# Mutating a nanobody against a Fusarium RanBP2-type domain

The target is a RanBP2-type domain-containing protein from Fusarium.

Target sequence: MAEKKPAPTIKVRDNLLYWKCNQTLQDNSTCGSFNEIKFNQCKDCKSRRGVGDDGTDAYGTKIAKLVSVNNTKGEELWQYNTEE

Starting nanobody, numbered sequentially along the chain: QVQLQESGGGLVQAGGSLRLSCAVSGIFSGIGATYWYRQAPGKQRELVAIISRLGSTHYADSAKGRFTISRDNTKNTVYLQMDNLKPEDTAVYYCNADYGGSSYWGQGTQVTVSS

Structure prediction before any mutation:
């Protein structure tokens, strides 16, 4: 059964505190660095966060996924798993 | 296929130490990013520590200063050293790894800290 999720949004909710870098590295491993949400560059691999990266709360629970990035405007759309 | 096996859990008195191990098999290029989570009965699973593919670490506030995550690529094993354990650390501890776009979990190891 399909889940009813809210529409993607540019809003960064109060509980979206970290993002996990899911960049696939040359050796087919995943970077996996946790980064504070206010920084959009991974502290490890230096990639800017992009489509497919996860947003997490303070407990490391995935609560959102980055689904679109407009690099010209710097806008990022987050798909949250649930309504606020 | 990628498999994770935790070990090292057990019963320990408050103030004691344990070292958990997460052995990773099915990977030929070295261990990627690896995470330790824990879940106590009636609580949500929570992140404890991360070691990224490139070596940076992150710790939940409850673990900072007491727990240390490390990796030995020659043994394909990730460790969680837990010192100064408290009854609040009682939980099943899980290792988790991302590889090739998929996420893999071990079955968990019980840690019980008595007062």
């Amino acid at each position: 059964m399909a889940e009813k999720k809210p529409a993607p949004t540019i809003k960064v909710r109060d509980n979206l505190l970290y993002w996990k870098c899911n960049q696939t590295l040359q050796d087919n491993s995943t970077c996996g660095s946790f980064n504070e949400i206010k920084f959009n560059q991974c502290k490890d691999c230096k990639s800017r966060r992009g489509v497919g990266d996860d947003g997490t709360d303070a407990y490391g629970t995935k609560i959102a996924k980055l689904v679109s990035v407009n690099n010209t405007k710097g806008e990022e759309l987050w798909q949250y798993n649930t309504e606020e | 296929q990628v498999q994770l096996q935790e070990s090292g859990g057990g019963l320990v008195q408050a103030g004691g130490s344990l070292r958990l191990s997460c052995a990773v098999s099915g990977i030929f290029s070295g261990i990627g990013a690896t995470y330790w989570y824990r879940q106590a009965p009636g609580k949500q699973r929570e992140l404890v520590a991360i070691i990224s593919r490139l070596g940076s670490t992150h710790y939940a506030d409850s673990a900072k200063g007491r727990f240390t995550i490390s990796r030995d690529n020659t043994k394909n094993t990730v460790y969680l050293q837990m010192d100064n354990l408290k009854p609040e650390d009682t939980a099943v501890y899980y290792c988790n790894a991302d590889y090739g776009g998929s996420s893999y979990w071990g079955q968990g190891t019980q840690v019980t800290v008595s007062s």

All structures here are models, and every statement about binding comes from a prediction rather than a measurement.

## Round 1

A33R, Y35P, D98T and Y99M together are expected to reduce affinity sharply. In the parent, our starting nanobody, CDR1 residues A33 and Y35 rest against target G32 and K20 respectively, while D98 in CDR3 forms a salt bridge with that lysine. Y99 has no stable contact. The mutant cannot be placed reliably, and lost charge pairing, crowding at 33 or a backbone distorted by proline could each be responsible.

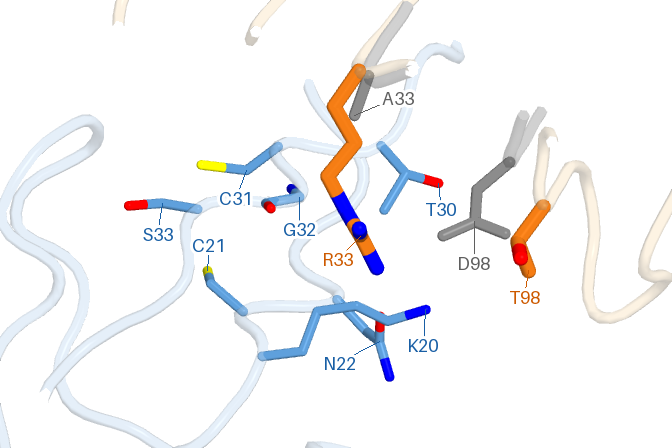
A33R and D98T overlaid on the parent's pose near target K20, T30 and G32, with old side chains gray, new ones orange and target residues blue. Dashes in these pictures mark polar contacts in a single prediction; the text follows the consensus of the predictions, so the two can differ.

## Round 2

With A33I, S52H, L54K and D98G, the modelled interaction gets much weaker and no dependable pose emerges. In the parent's CDR2, S52 hydrogen-bonds to target D44, and L54 lies against target L25, D44 and C45. Histidine may be too large for the serine's place, and lysine suits a partly nonpolar patch less well than leucine. Glycine also removes the charge at 98, so no single cause stands out.

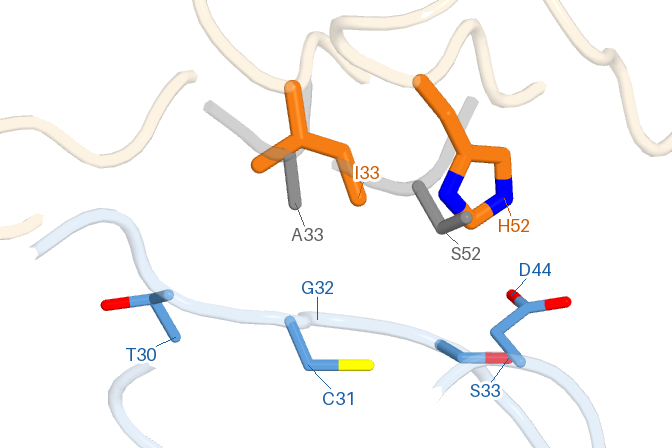
S52H and A33I beside target G32, S33 and D44.

## Round 3

Predicted affinity decreases steeply with R53Y and L54M. The parent's R53, in CDR2, forms a salt bridge with target D27, hydrogen-bonds to S29, leans on L25 and pairs backbone to backbone with C31. Tyrosine cannot supply that positive charge, and the pose becomes uncertain. Methionine is the milder substitution, but its effect is not separable.

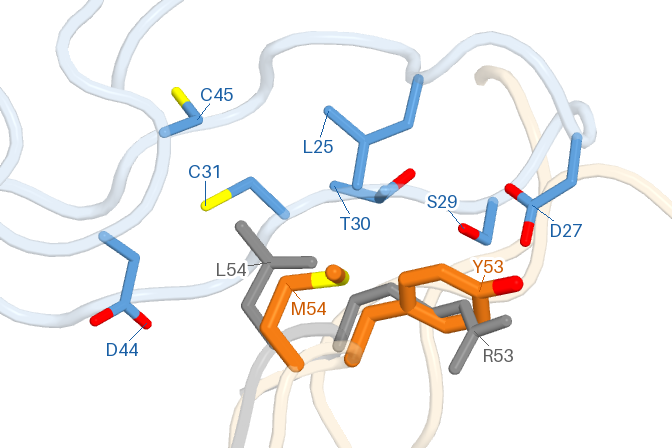
R53Y and L54M overlaid on the parent's pose near target L25, D27, S29 and C45.

## Round 4

Pairing S52N with R53Y makes the modelled interaction far weaker, again without a trustworthy pose. L54 is intact this time, which points toward the missing arginine and its bridge to target D27. However, asparagine may also disturb the short hydrogen bond from position 52 to target D44.

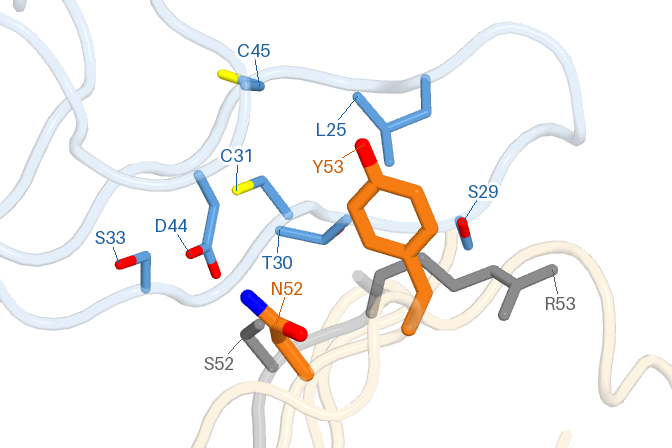
R53Y and S52N overlaid on the parent's pose near target L25, S29, S33 and D44.

## Round 5

A33K and Y99R are expected to reduce affinity, and the complex no longer models convincingly. Y99 has no regular partner to lose, whereas A33 sits against target G32. A glycine lets the binder approach closely, probably leaving little room for lysine. Both mutations also add positive charge in the neighborhood of target K20.

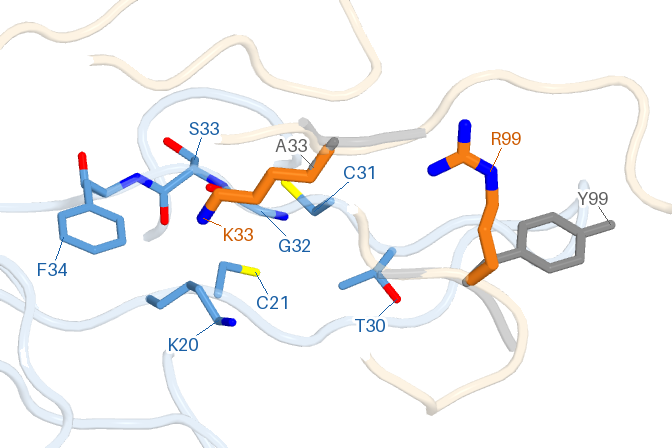
Y99R and A33K overlaid on the parent's pose near target K20, T30 and G32.

## Round 6

The combination of S52A and R53E brings a large decrease in predicted affinity. Alanine lacks the hydroxyl that bonds to target D44, and glutamate would face target D27 with a like charge. With no reliable pose to inspect, repulsion is only an inference, though a natural one on this acidic part of the target.

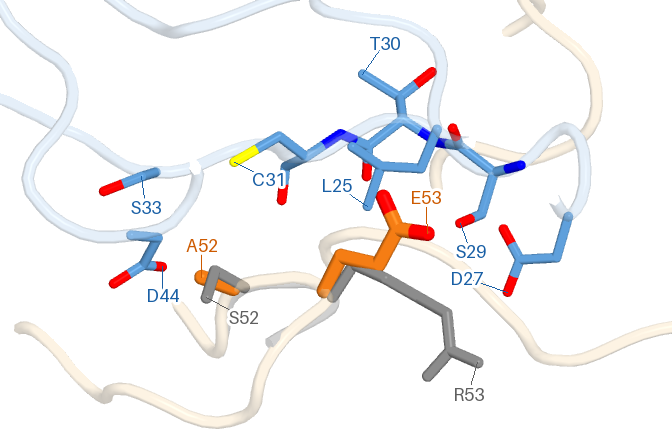
R53E and S52A overlaid on the parent's pose near target D27, S29 and D44.

## Round 7

F28T, A33P, H58F and G100L are expected to enhance affinity, and this design becomes the parent. P33 keeps the alanine's contact with target G32 and also reaches T30, so a compact ring evidently fits. In CDR2, F58 meets target Y18 and F34 as histidine did, but offers those aromatic residues a more hydrophobic face. Binder Y35 gains a hydrogen bond to target K20.

Position 28 in CDR1 stays out of contact, and L100 in CDR3 does not retain the glycine's fleeting touch on target N28. The proline and phenylalanine are the easiest changes to rationalize, but neither is tested alone.

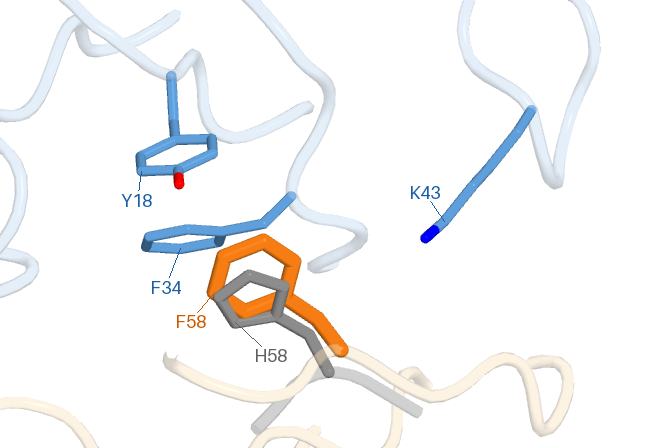
H58F with target Y18, F34 and K43.

## Round 8

The modelled interaction gets weaker with S52N and F58L. Here the pose holds. N52 still touches target S33, but bonds to the backbone of target F34 instead of to D44. L58 keeps target Y18 and F34 and adds N35 and E36.

Nearby, the backbone of binder L54 bonds to target D44, and binder S56 meets K43. Meanwhile, binder P33 loses target T30, Y35 loses its bond to K20, and framework L47 leaves target F34. The binder appears to shift, and the new contacts seem a poor exchange for the old.

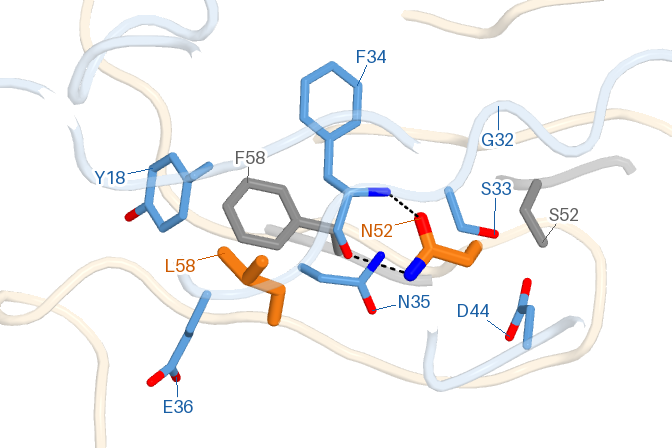
S52N and F58L among target Y18, S33, F34, N35, E36 and D44.

## Round 9

Y35E and L54S lower predicted affinity greatly and leave the binding geometry unresolved. Glutamate might in principle pair with target K20, but it gives up the tyrosine's ring and may not reach from the same position. Serine at 54 is too small and polar to cover target L25 and C45 as leucine does.

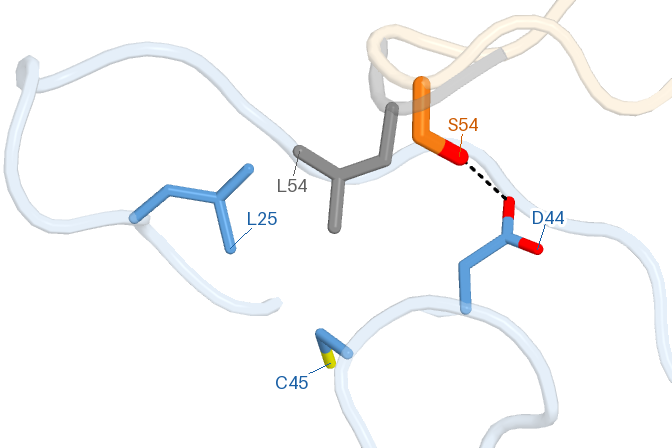
L54S opposite target L25, D44 and C45.

## Round 10

T57S with D98F is expected to reduce affinity substantially, and no clear pose remains. The parent's T57, in CDR2, bonds to target K43 through its backbone, which serine could also do. Suspicion therefore falls mainly on phenylalanine, which brings bulk and no charge to the salt-bridge position opposite target K20.

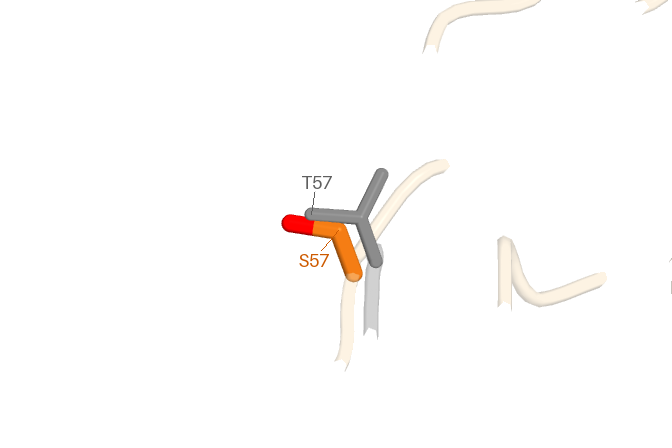
T57S, with no target residue near enough to be drawn.

## Round 11

The modelled interaction becomes far weaker with Y35F and S52R. Phenylalanine removes the hydroxyl that bonds to target K20. Arginine might seem a good partner for target D44, but serine already reaches it while tucked against target S33, so the long side chain probably has nowhere to go. The model is too uncertain to confirm either explanation.

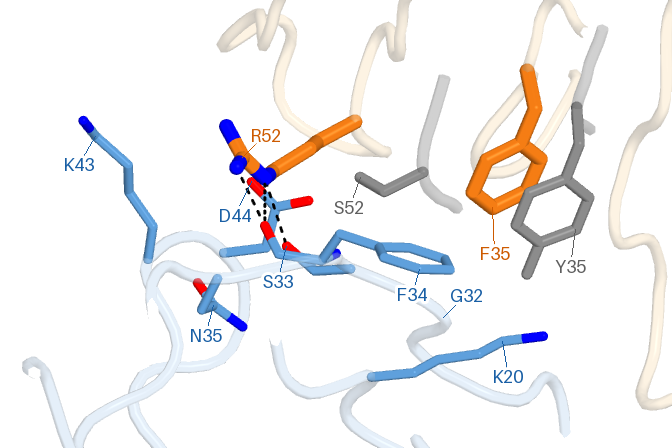
S52R and Y35F near target K20, S33, F34 and D44.

## Round 12

F58Y and D98W cause a steep fall in predicted affinity, with no credible placement of the binder. Tyrosine preserves a ring for target Y18 and F34, although its hydroxyl needs accommodating. Tryptophan is the more drastic change, and likely the costlier, since it abolishes the salt bridge to target K20.

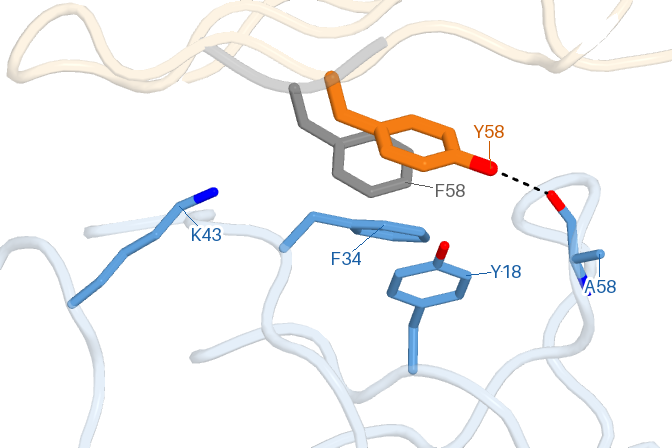
F58Y beside target Y18, F34, K43 and A58.

## Round 13

Together, R53D and D98N are expected to reduce affinity severely. Aspartate at 53 would confront target D27 with another acid, while asparagine keeps the shape of D98 without its charge for target K20. The loss of a defined pose fits the idea that these complementary charges help orient the binder.

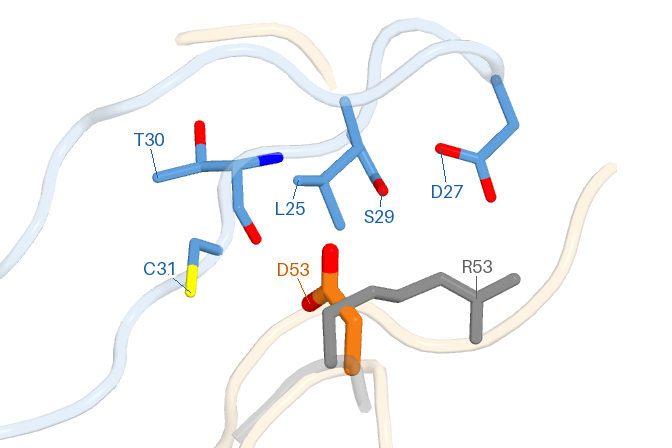
R53D overlaid on the parent's pose near target L25, D27, S29 and C31.

## Round 14

Predicted affinity decreases sharply with S52R, T57N, F58L and D98V. The mutant, which cannot be positioned with confidence, replaces the small partner of target D44, the ring against Y18 and F34, and the acid facing K20. The backbone bond from 57 to target K43 need not depend on the side chain. Too much changes to assign blame.

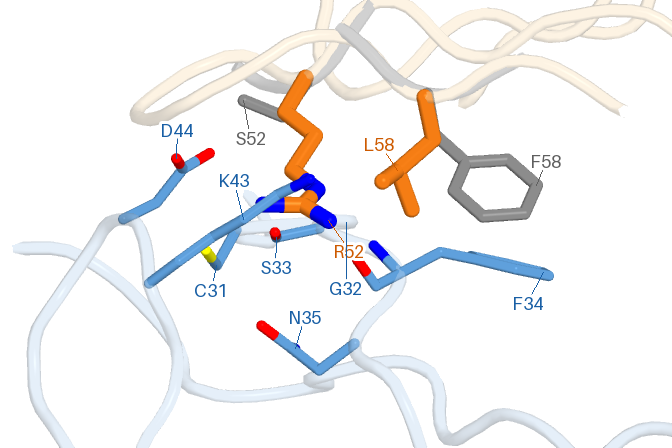
S52R and F58L overlaid on the parent's pose near target S33, F34, K43 and D44.

## Round 15

P33K and I50L make the modelled interaction much weaker, and the pose is again indeterminate. Lysine replaces the compact proline against target T30 and G32, echoing round 5. I50, in CDR2, rests on target F34. Leucine is similarly hydrophobic but branches differently, so it may contribute to the loss as well.

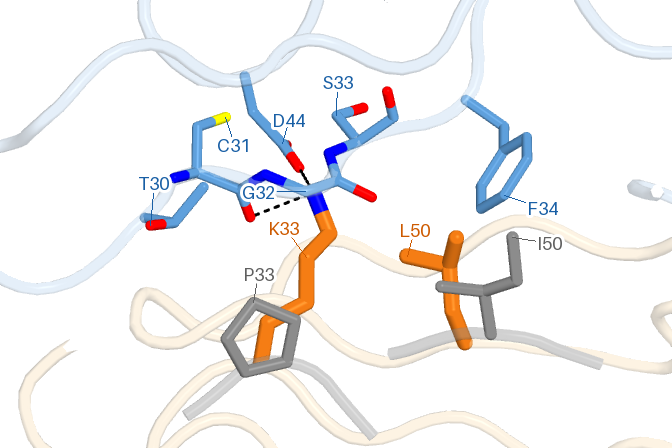
P33K and I50L near target T30, G32 and F34.

## Round 16

Predicted affinity increases with I31V and D98E, and both are carried forward. Position 31 in CDR1 has no lasting contact before or after. E98 preserves the salt bridge to target K20, and its extra methylene may allow a more comfortable geometry.

CDR2 also engages further: S52 meets target G32, S56 hydrogen-bonds to S33, and F58 reaches G60. In the binder's framework, Q44 and E46 release target Y59, and L47 releases F34. This suggests a small reseating of the binder, to which either mutation could contribute.

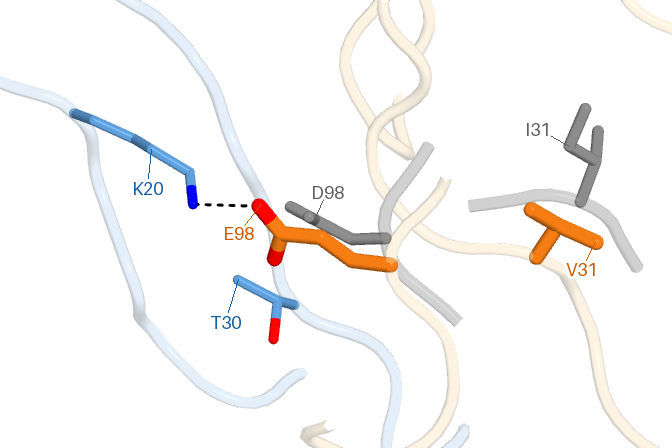
D98E and I31V with target K20 and T30.

## Round 17

E98D and L100G are expected to reduce affinity, so the parent stays. Aspartate still bridges to target K20, but binder S56 loses its bond to target S33, while binder L47 picks up G60. L100 only grazes target N28, and glycine makes no consistent contact. The result fits a preference for the longer acid, although glycine could also loosen CDR3.

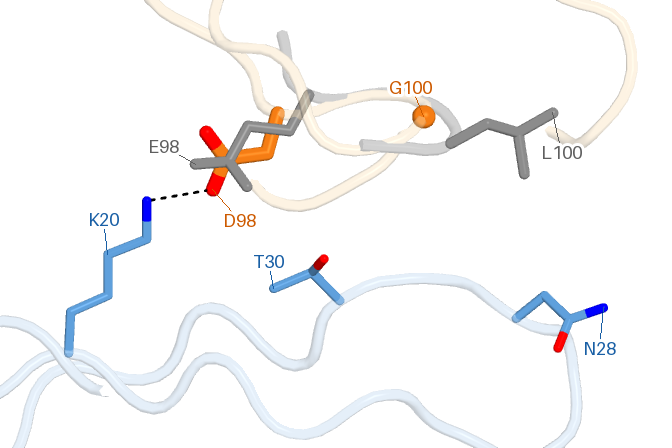
E98D and L100G near target K20, N28 and T30.

## Round 18

With T34M and S103G, the modelled interaction gets stronger, and both mutations are kept. Neither position 34 in CDR1 nor 103 in CDR3 touches the target consistently, before or after. Contacts do not explain the gain, though an indirect effect on loop conformation is possible.

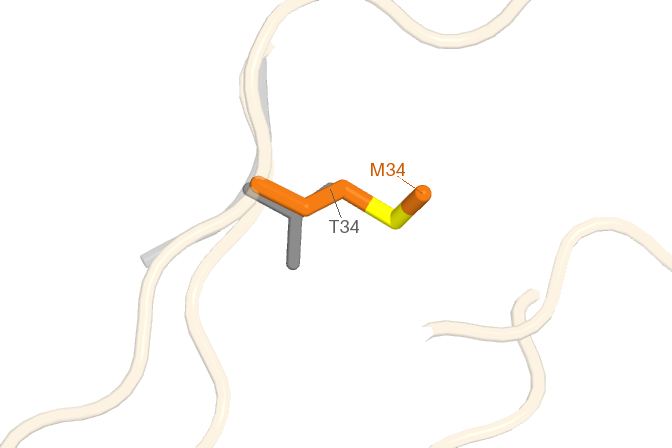
T34M, with no target residue within drawing range.

## The resulting design

The round 18 design is the best of the run, with a confidently modelled interface and much higher predicted affinity than the start. It carries F28T, I31V, A33P, T34M, H58F, D98E, G100L and S103G.

Final sequence: QVQLQESGGGLVQAGGSLRLSCAVSGITSGVGPMYWYRQAPGKQRELVAIISRLGSTFYADSAKGRFTISRDNTKNTVYLQMDNLKPEDTAVYYCNAEYLGSGYWGQGTQVTVSS

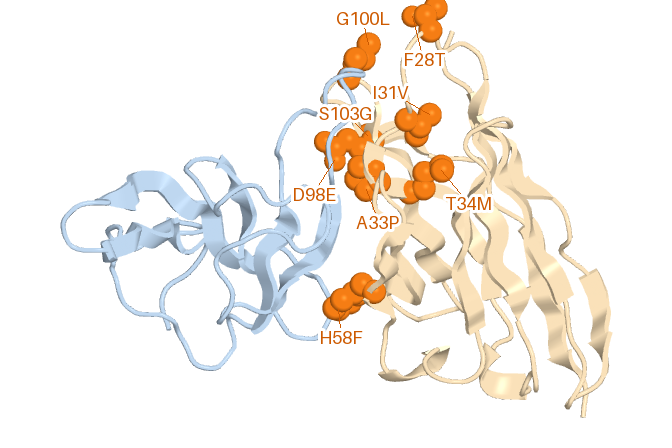
The final complex, with the target pale blue, the binder pale orange and side chains that differ from the start shown as orange spheres.

## What this target wants

The predictions favor an interface built around CDR2, with charge pairs on either side. They favor arginine at binder position 53 for target D27 and S29, and an acid at 98 for target K20. Glutamate is the acid in the best design, where it also hydrogen-bonds to target T30.

They also favor small hydroxyl side chains, S52 and S56, against target S33 and D44, and a compact residue such as proline at 33 over target T30 and G32. Hydrophobic cover completes the site: binder I50 on target F34, L54 on L25 and C45, and F58 on Y18, F34, Y59 and G60.

The predictions argue against removing either charge, enlarging 52, placing a long basic residue at 33, or making 54 polar. Variants replacing Y35 also fare poorly, although it is not among the final contacts. Because every mutation arrives with others, these preferences are inferred from recurring patterns rather than isolated effects.